# Side-chain swaps in a nanobody against NADH:FAD oxidoreductase

A loop proline, flanked by aromatic side chains of the starting nanobody, marked the site on NADH:FAD oxidoreductase from Burkholderia cepacia. All structures and binding effects described here were predicted by computation, and none was measured.

Target sequence: MHAGEAVQQLKKAFETVASFDFRDALSKASTPVTVVATNGPFGLAGLTCSAVCSVCDRPPTVLLCINRKSYAAGIIKSNGVLSVNWLAAGQAVISQTFAGVGSVPMEERFADKGWQTIATGAPYRMDAAVSFDCTIANIVDVGSHSVIFAEVVARNHAEECTPLIYHRRQYATTRSLAE

Starting nanobody: EVQLVESGGGVVQPGGSLRLSCAASGFTSDDYNEYWYRQAAGIERELIASIYIGGHIYYVKSVKGRFTISRDNSENTMYLQMNSLRAEDTGLYYCAKQVFYRSSSGINVRYGKTYWGQGTLVTVSS

Folding the sequences together gives this model.
């Protein structure tokens, strides 16, 4: 018996939930809002992304999940660099713009002087809560999405700000409980 | 007229070495990133190595430790030293230069422009 046969038998025993039920349940978990951006030989692009988390610190690595069919996905993968920009509470408009609200052309999404570069040439948002400038270490395709593992080569952060959160399909922020 | 010209490709046995050159002419900006890409038959161009504005150097995992990227600013030339070559290193190697334009308020990220060379063929076979 090979390990692959055991996994296949387990899959026959359990069905996954319907996509609607999955998305509805997931909307009740809070998630930080990011914009992932790239610039390089294949062009300038960015998209709003909430599927970002840290992986490990040696080497300093994050992952992000993006739809393989999105305009930005191919450009990010071909450039080999990206920034992850955790937005601050006042930046919901940036999140909406990079999610496609207003149908703003990609180059014009970066017209604001708040977009600059650190090391890789990927644009980062100067007044974001946290920005990581990254090189891509690995890509794994899962269903409709790519999981991109990125190593952090530079960083920037705002001194004091509250984060932009998405929760119950609304923008929100945080308040300290220690008060 | 801006131009990038690769040279140094050829046929080499596995385990051998080659040095690629990318000669640049006509560029006026001091703010740029430089890249080596390769393309095997039937697949998309793959980033191999880069030098970024701040001098940071990146290598993709498959070439790290075997390839060395460098720049000679006096000759406006970028190099890729390729050692311990393998059959899977066979392909057309391109250099690229992404030029940024600086204003009084910093680099304007939306107006960068990328230039490509024509490629130089590397064949690793016994």
């Amino acid at each position: 018996m090979h390990a692959g046969e055991a996994v296949q038998q387990l899959k026959k025993a359990f069905e996954t939930v319907a996509s609607f039920d999955f998305r509805d349940a997931l909307s009740k978990a809070s998630t930080p809002v990011t914009v992932v951006a790239t610039n390089g030989p294949f062009g300038l692009a960015g998209l709003t992304c909430s599927a970002v988390c840290s992986v490990c610190d040696r080497p300093p690595t994050v992952l992000l999940c993006i739809n393989r069919k999105s305009y930005a996905a191919g450009i990010i993968k071909s450039n080999g660099v990206l920034s992850v920009n955790w937005l601050a509470a006042g930046q919901a408009v940036i999140s909406q713009t990079f999610a496609g609200v207003g149908s703003v052309p990609m180059e014009e999404r970066f017209a604001d002087k708040g977009w600059q570069t650190i090391a890789t040439g990927a644009p980062y948002r100067m007044d974001a809560a946290v920005s990581f400038d990254c090189t891509i270490a690995n890509i794994v395709d899962v269903g409709s999405h790519s999981v991109i593992f990125a190593e952090v080569v530079a960083r920037n952060h705002a001194e004091e700000c509250t984060p932009l959160i998405y929760h119950r399909r609304q923008y929100a922020t945080t308040r300290s409980l220690a008060e | 007229e801006v131009q990038l010209v690769e040279s140094g490709g050829g046929v080499v046995q596995p385990g051998g070495s080659l040095r690629l050159s990318c000669a640049a002419s006509g560029f006026t900006s001091d703010d740029y990133n430089e890249y080596w890409y390769r393309q095997a038959a039937g697949i998309e161009r793959e980033l191999i190595a880069s030098i970024y504005i701040g001098g940071h150097i990146y290598y993709v995992k498959s070439v790290k430790g075997r390839f060395t990227i460098s720049r000679d600013n006096s000759e406006n030339t970028m190099y890729l030293q390729m050692n311990s070559l393998r059959a899977e290193d066979t392909g057309l190697y391109y250099c690229a230069k992404q030029v940024f334009y600086r204003s009084s308020s910093g680099i304007n990220v939306r107006y960068g422009k990328t230039y490509w060379g024509q490629g130089t063929l590397v064949t690793v076979s016994s």

Numbering runs sequentially along each chain, without an antibody scheme. Every swap was made in the binder, and each candidate was built from and compared with the incumbent, the best design up to that point.

(1) The first candidate carried lysine in place of Tyr58 in CDR2 and phenylalanine in place of Tyr111 in CDR3. Tyr58 had rested on target Thr135 and hydrogen-bonded to the Ile136 backbone, while Tyr111 had no stable contact. Predicted binding was greatly improved, and both swaps were kept. Lys58 hydrogen-bonded to target Thr135 and formed a salt bridge with Glu151; Phe111 remained unengaged. The charge pair may have helped, although neither swap was tested alone.

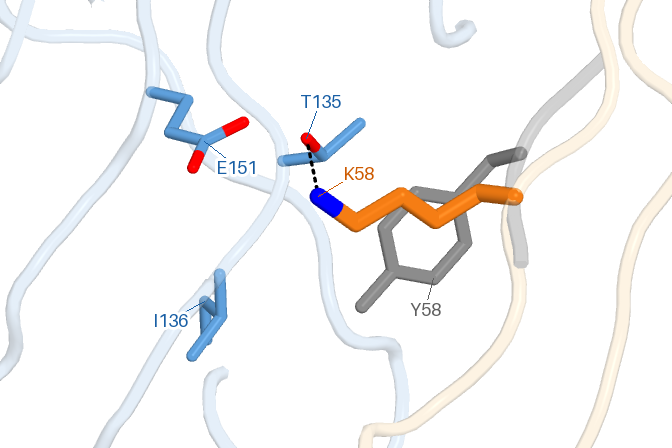
Lysine in place of Tyr58, with the old side chain gray, the new one orange, and target Thr135, Ile136 and Glu151 blue. Only one of the repeated predictions is pictured each time, with dashes for its possible hydrogen bonds; the text goes by what most predictions agree on, which may be fewer bonds.

(2) CDR3 received arginine in place of Tyr101, threonine in place of Asn108 and leucine in place of Val109. Only Val109 had steadily touched the target, at Pro123. The candidate scored slightly above the incumbent and replaced it. Thr108 met target Gln116, the Leu109 backbone hydrogen-bonded to target Thr117, and Arg101 found no partner. Binder Phe111 now lay against target Trp115, Thr117 and Pro123, suggesting that the swaps together had reseated the loop.

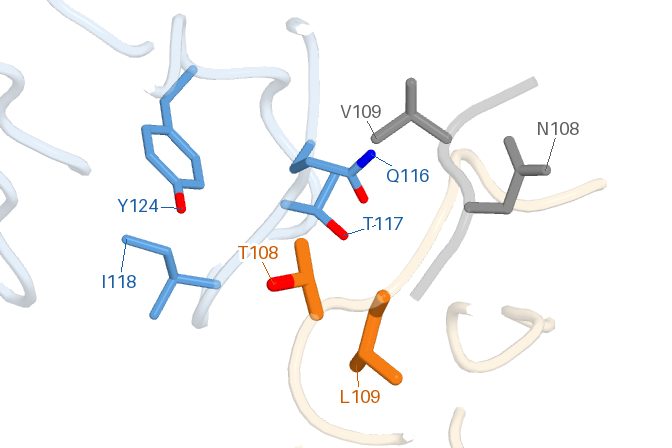
Leucine in place of Val109 and threonine in place of Asn108, with the old binder overlaid on the new pose beside target Gln116, Thr117, Ile118 and Tyr124.

(3) Lysine was tried in place of Arg102, a CDR3 residue without a lasting target contact. Predicted binding was essentially unchanged, and the incumbent stayed. Lys102 was equally unengaged. Elsewhere, binder Arg110 gained hydrogen bonds to the target backbone while Lys58 lost its salt bridge, changes that may have offset each other.

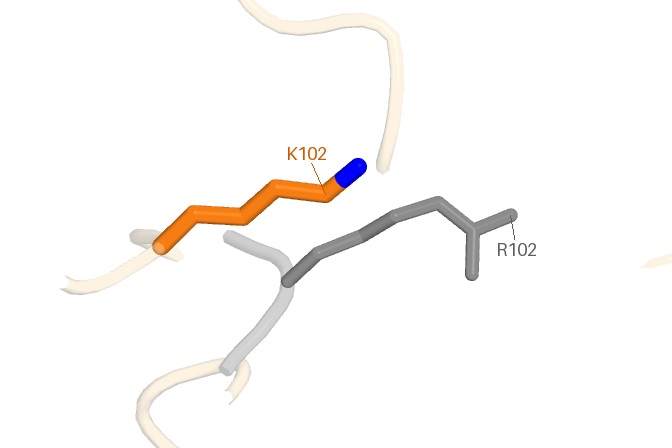
Lysine in place of Arg102, with no target residue near enough to draw.

(4) Glycine went in place of Leu109, whose backbone had bonded to target Thr117. A slight predicted gain followed, and the swap was carried forward. Gly109 held no contact, but binder Ile107 reached target Glu107, and binder Arg110 hydrogen-bonded to the backbone of target Phe110 and Ala111. Glycine's flexibility plausibly let its neighbours settle.

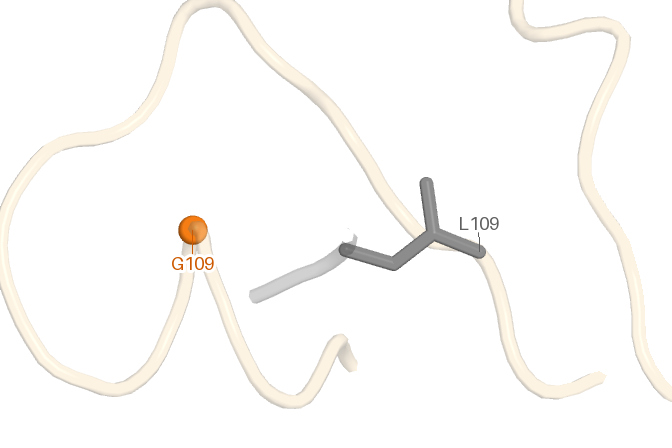
Glycine in place of Leu109, with the old binder overlaid on the new pose and no target residue in drawing range.

(5) This candidate had glycine in place of Phe111, which by now sat among target Leu44, Phe110, Trp115, Thr117 and Pro123. Predicted binding was reduced, so phenylalanine stayed. Glycine preserved the backbone hydrogen bond to target Asn39 but none of the packing. The likely cost was leaving a largely hydrophobic pocket unfilled.

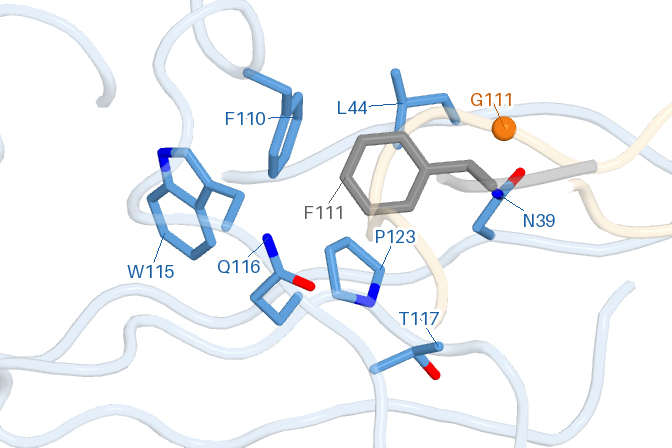
Glycine in place of Phe111, beside target Asn39, Leu44, Phe110, Trp115, Thr117 and Pro123.

(6) Phenylalanine in place of Gln98 in CDR3 was paired with tyrosine in place of Phe111. Gln98 had lain against target Gly40, and Phe111 had filled the pocket. The pair scored far below the incumbent and was dropped. In a shifted pose, Phe98 covered target Asn39, Gly40 and Pro41, while Tyr111 made no stable contact. The pocket may disfavor a hydroxyl, or the ring at 98 may have displaced the binder.

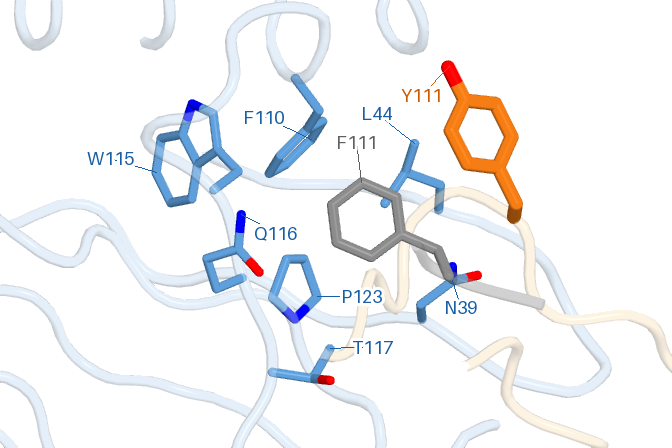
Tyrosine in place of Phe111, beside target Asn39, Leu44, Phe110, Trp115, Thr117 and Pro123.

(7) Lysine in place of Arg102 was tried again, now alongside Gly109; the arginine still had no steady partner. Predicted binding was slightly improved, and this candidate became the incumbent. No contact was gained or lost, leaving the small difference unexplained.

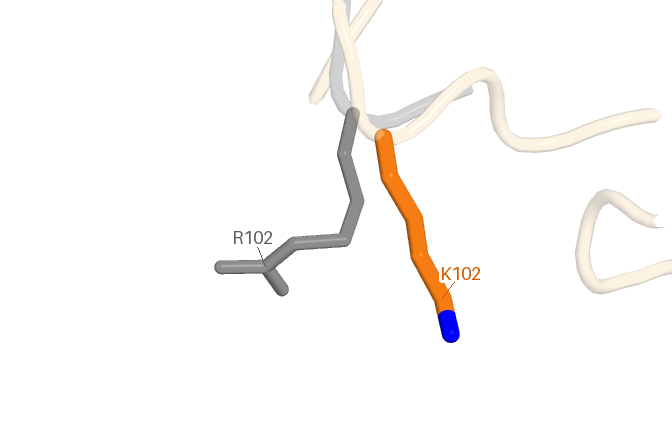
Lysine in place of Arg102, with the target too distant to be drawn.

(8) Tyrosine was put in place of Phe100, a CDR3 residue that only grazed target Asn39 and Gly121. The candidate scored about level with the incumbent and was not kept. Tyr100 brushed the same residues and target Thr120, probably too lightly for its hydroxyl to matter.

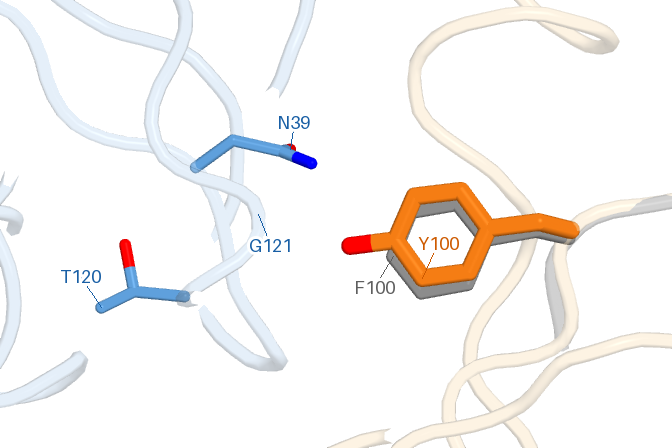
Tyrosine in place of Phe100, near target Asn39, Thr120 and Gly121.

(9) In CDR1, serine went in place of Asn33, which had hydrogen-bonded to the backbone of target Thr120. There was no clear predicted gain or loss, and asparagine stayed. The shorter serine lost the bond, which either contributed little or was offset by new packing from binder Phe100 and Arg110.

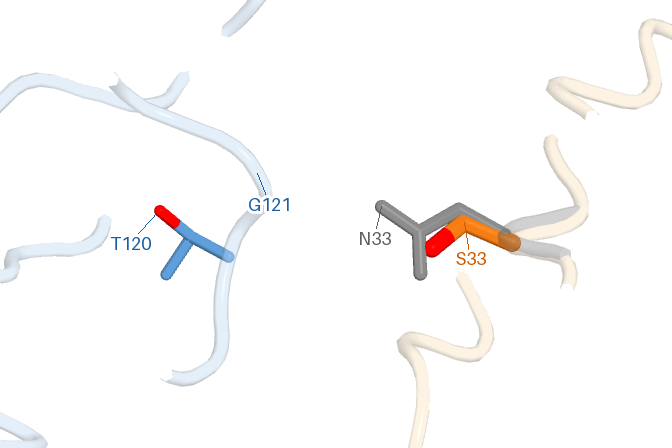
Serine in place of Asn33, near target Thr120 and Gly121.

(10) Phenylalanine was tested in place of Tyr35, a CDR1 residue lying against target Pro41. Predicted binding was effectively unchanged, leaving the incumbent as it was. Phe35 met the proline too, suggesting that this contact depended on the ring and had little use for the hydroxyl.

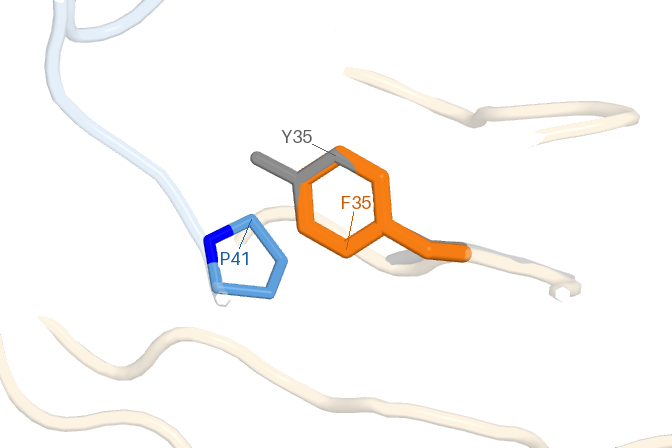
Phenylalanine in place of Tyr35, next to target Pro41.

(11) Isoleucine in place of Tyr35 came with serine in place of both Gln98 and Phe111. The old residues had touched target Pro41, Gly40 and the pocket, respectively. The predicted loss was large, and the candidate was discarded. It could not be placed reliably on the target. Lost aromatic packing was a plausible cause, though no single swap could be blamed.

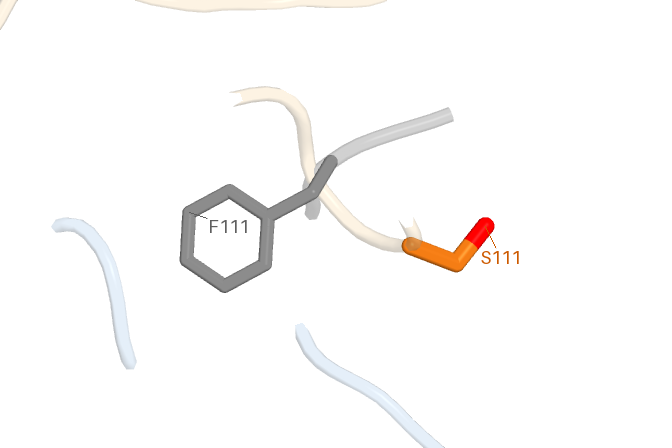
Serine in place of Phe111, with the old binder overlaid on the new pose and no target residue close enough to show.

(12) Histidine in place of Asn33 was combined with phenylalanine in place of Thr114 in CDR3. Asn33 had bonded to the backbone of target Thr120, and Thr114 had touched target Pro41. Predicted binding was sharply reduced, and neither swap was kept. His33 bonded to the backbone of target Ala119, while Phe114 spread over target Asn39, Gly40 and Pro41. Binder Gln98 lost its contact with that loop, which hinted at crowding, but the histidine could also have been responsible.

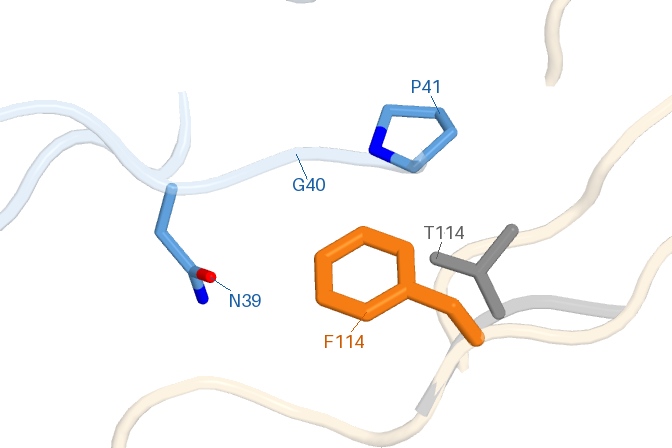
Phenylalanine in place of Thr114, beside target Asn39, Gly40 and Pro41.

(13) The next candidate had leucine in place of Lys58, glutamate in place of Ile107 and asparagine in place of Phe111. Lys58 had engaged target Thr135 and Glu151, Ile107 had touched target Phe110, and Phe111 had occupied the pocket. It scored far below the incumbent and was set aside. No dependable pose emerged. Removing a salt bridge while making hydrophobic contact residues polar probably mismatched both patches.

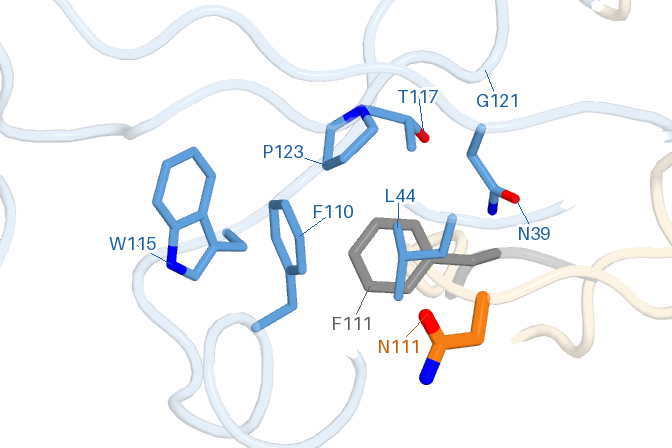
Asparagine in place of Phe111, with target Asn39, Leu44, Phe110, Trp115, Thr117 and Pro123.

(14) Arginine was tried in place of Lys58, the partner of target Thr135 and Glu151. Predicted binding was about the same, so lysine remained. Arg58 kept the Thr135 contacts and exchanged the salt bridge for a hydrogen bond to the backbone of target Ile136, apparently an even trade.

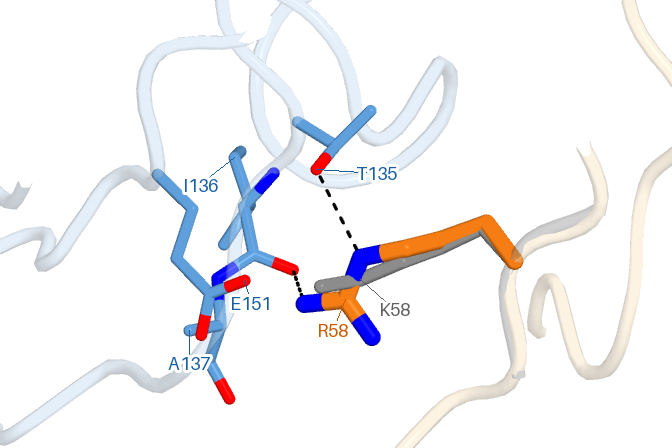
Arginine in place of Lys58, beside target Thr135, Ile136, Ala137 and Glu151.

(15) Phenylalanine in place of Tyr52 in CDR2 accompanied valine in place of both Ile107 and Thr114. Tyr52 had covered target Val81, Thr120 and Thr135; the other two had touched target Phe110 and Pro41, respectively. The candidate scored roughly even with the incumbent and was not adopted. Phe52 and Val114 retained the old contacts, and Val107 moved to target Ala111. Similar shapes seemed sufficient to preserve the packing.

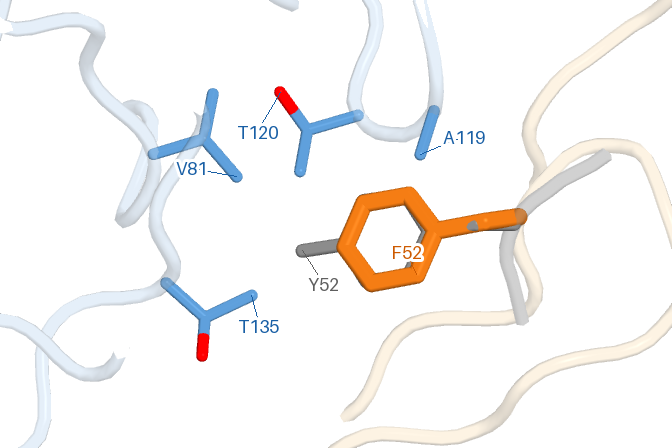
Phenylalanine in place of Tyr52, near target Val81, Ala119, Thr120 and Thr135.

(16) CDR3 took histidine in place of Gln98, tyrosine in place of Ile107 and threonine in place of Phe111. The old residues had contacted target Gly40, Phe110 and the pocket, respectively. A large predicted loss resulted, and the incumbent stood. The binder shifted, His98 hydrogen-bonded to target Asn39, and Tyr107 entered the pocket while Thr111 disengaged. Binder Arg110 lost its bonds to the backbone of target Phe110 and Ala111. Filling the pocket from another position apparently did not compensate for the rearrangement.

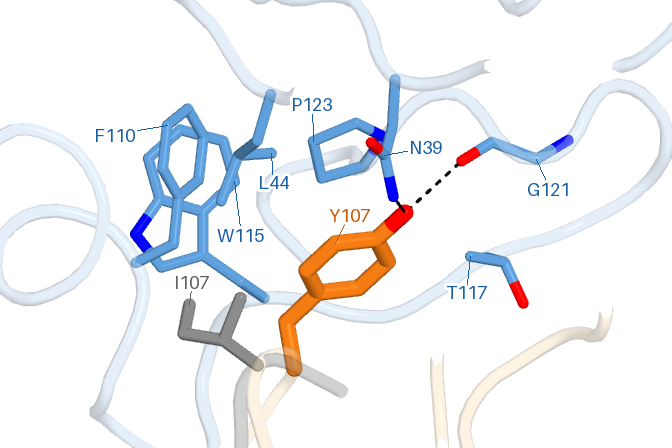
Tyrosine in place of Ile107, with the old binder overlaid on the new pose beside target Asn39, Leu44, Phe110, Trp115, Thr117, Gly121 and Pro123.

The best design was candidate 7, which scored far above the start and had a confidently predicted interface. It differed from the start by Lys58, Arg101, Lys102, Thr108, Gly109 and Phe111.

Final nanobody: EVQLVESGGGVVQPGGSLRLSCAASGFTSDDYNEYWYRQAAGIERELIASIYIGGHIKYVKSVKGRFTISRDNSENTMYLQMNSLRAEDTGLYYCAKQVFRKSSSGITGRFGKTYWGQGTLVTVSS

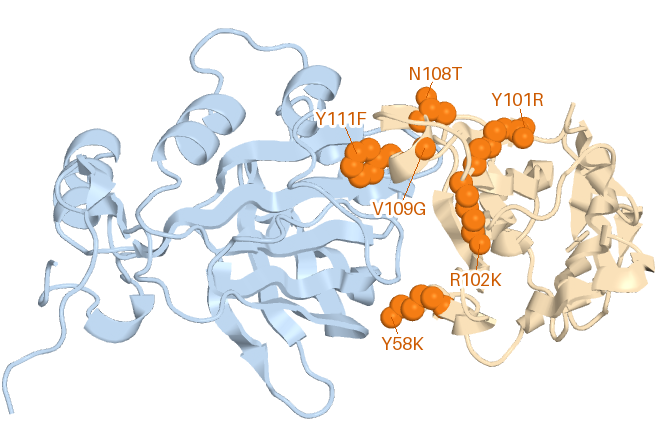
The final complex, with the target pale blue, the binder pale orange and side chains that differ from the start as orange spheres.

The predictions favored phenylalanine at binder position 111, seated among target Leu44, Trp115, Thr117 and Pro123. Nearby, they slightly preferred glycine to leucine at 109, with binder Arg110 bonding to the target backbone. At 58, lysine or arginine suited the strand surface around target Thr135. Binder Tyr35, Thr114 and framework Tyr37 and Trp116 surrounded target Pro41, while framework Arg45 helped cover target Phe42; the framework was never varied. Either tyrosine or phenylalanine served at 35 and 52. The predictions argued against small or polar residues at 111 and, less certainly because those swaps came in combination, against bulky rings at 98 or 114.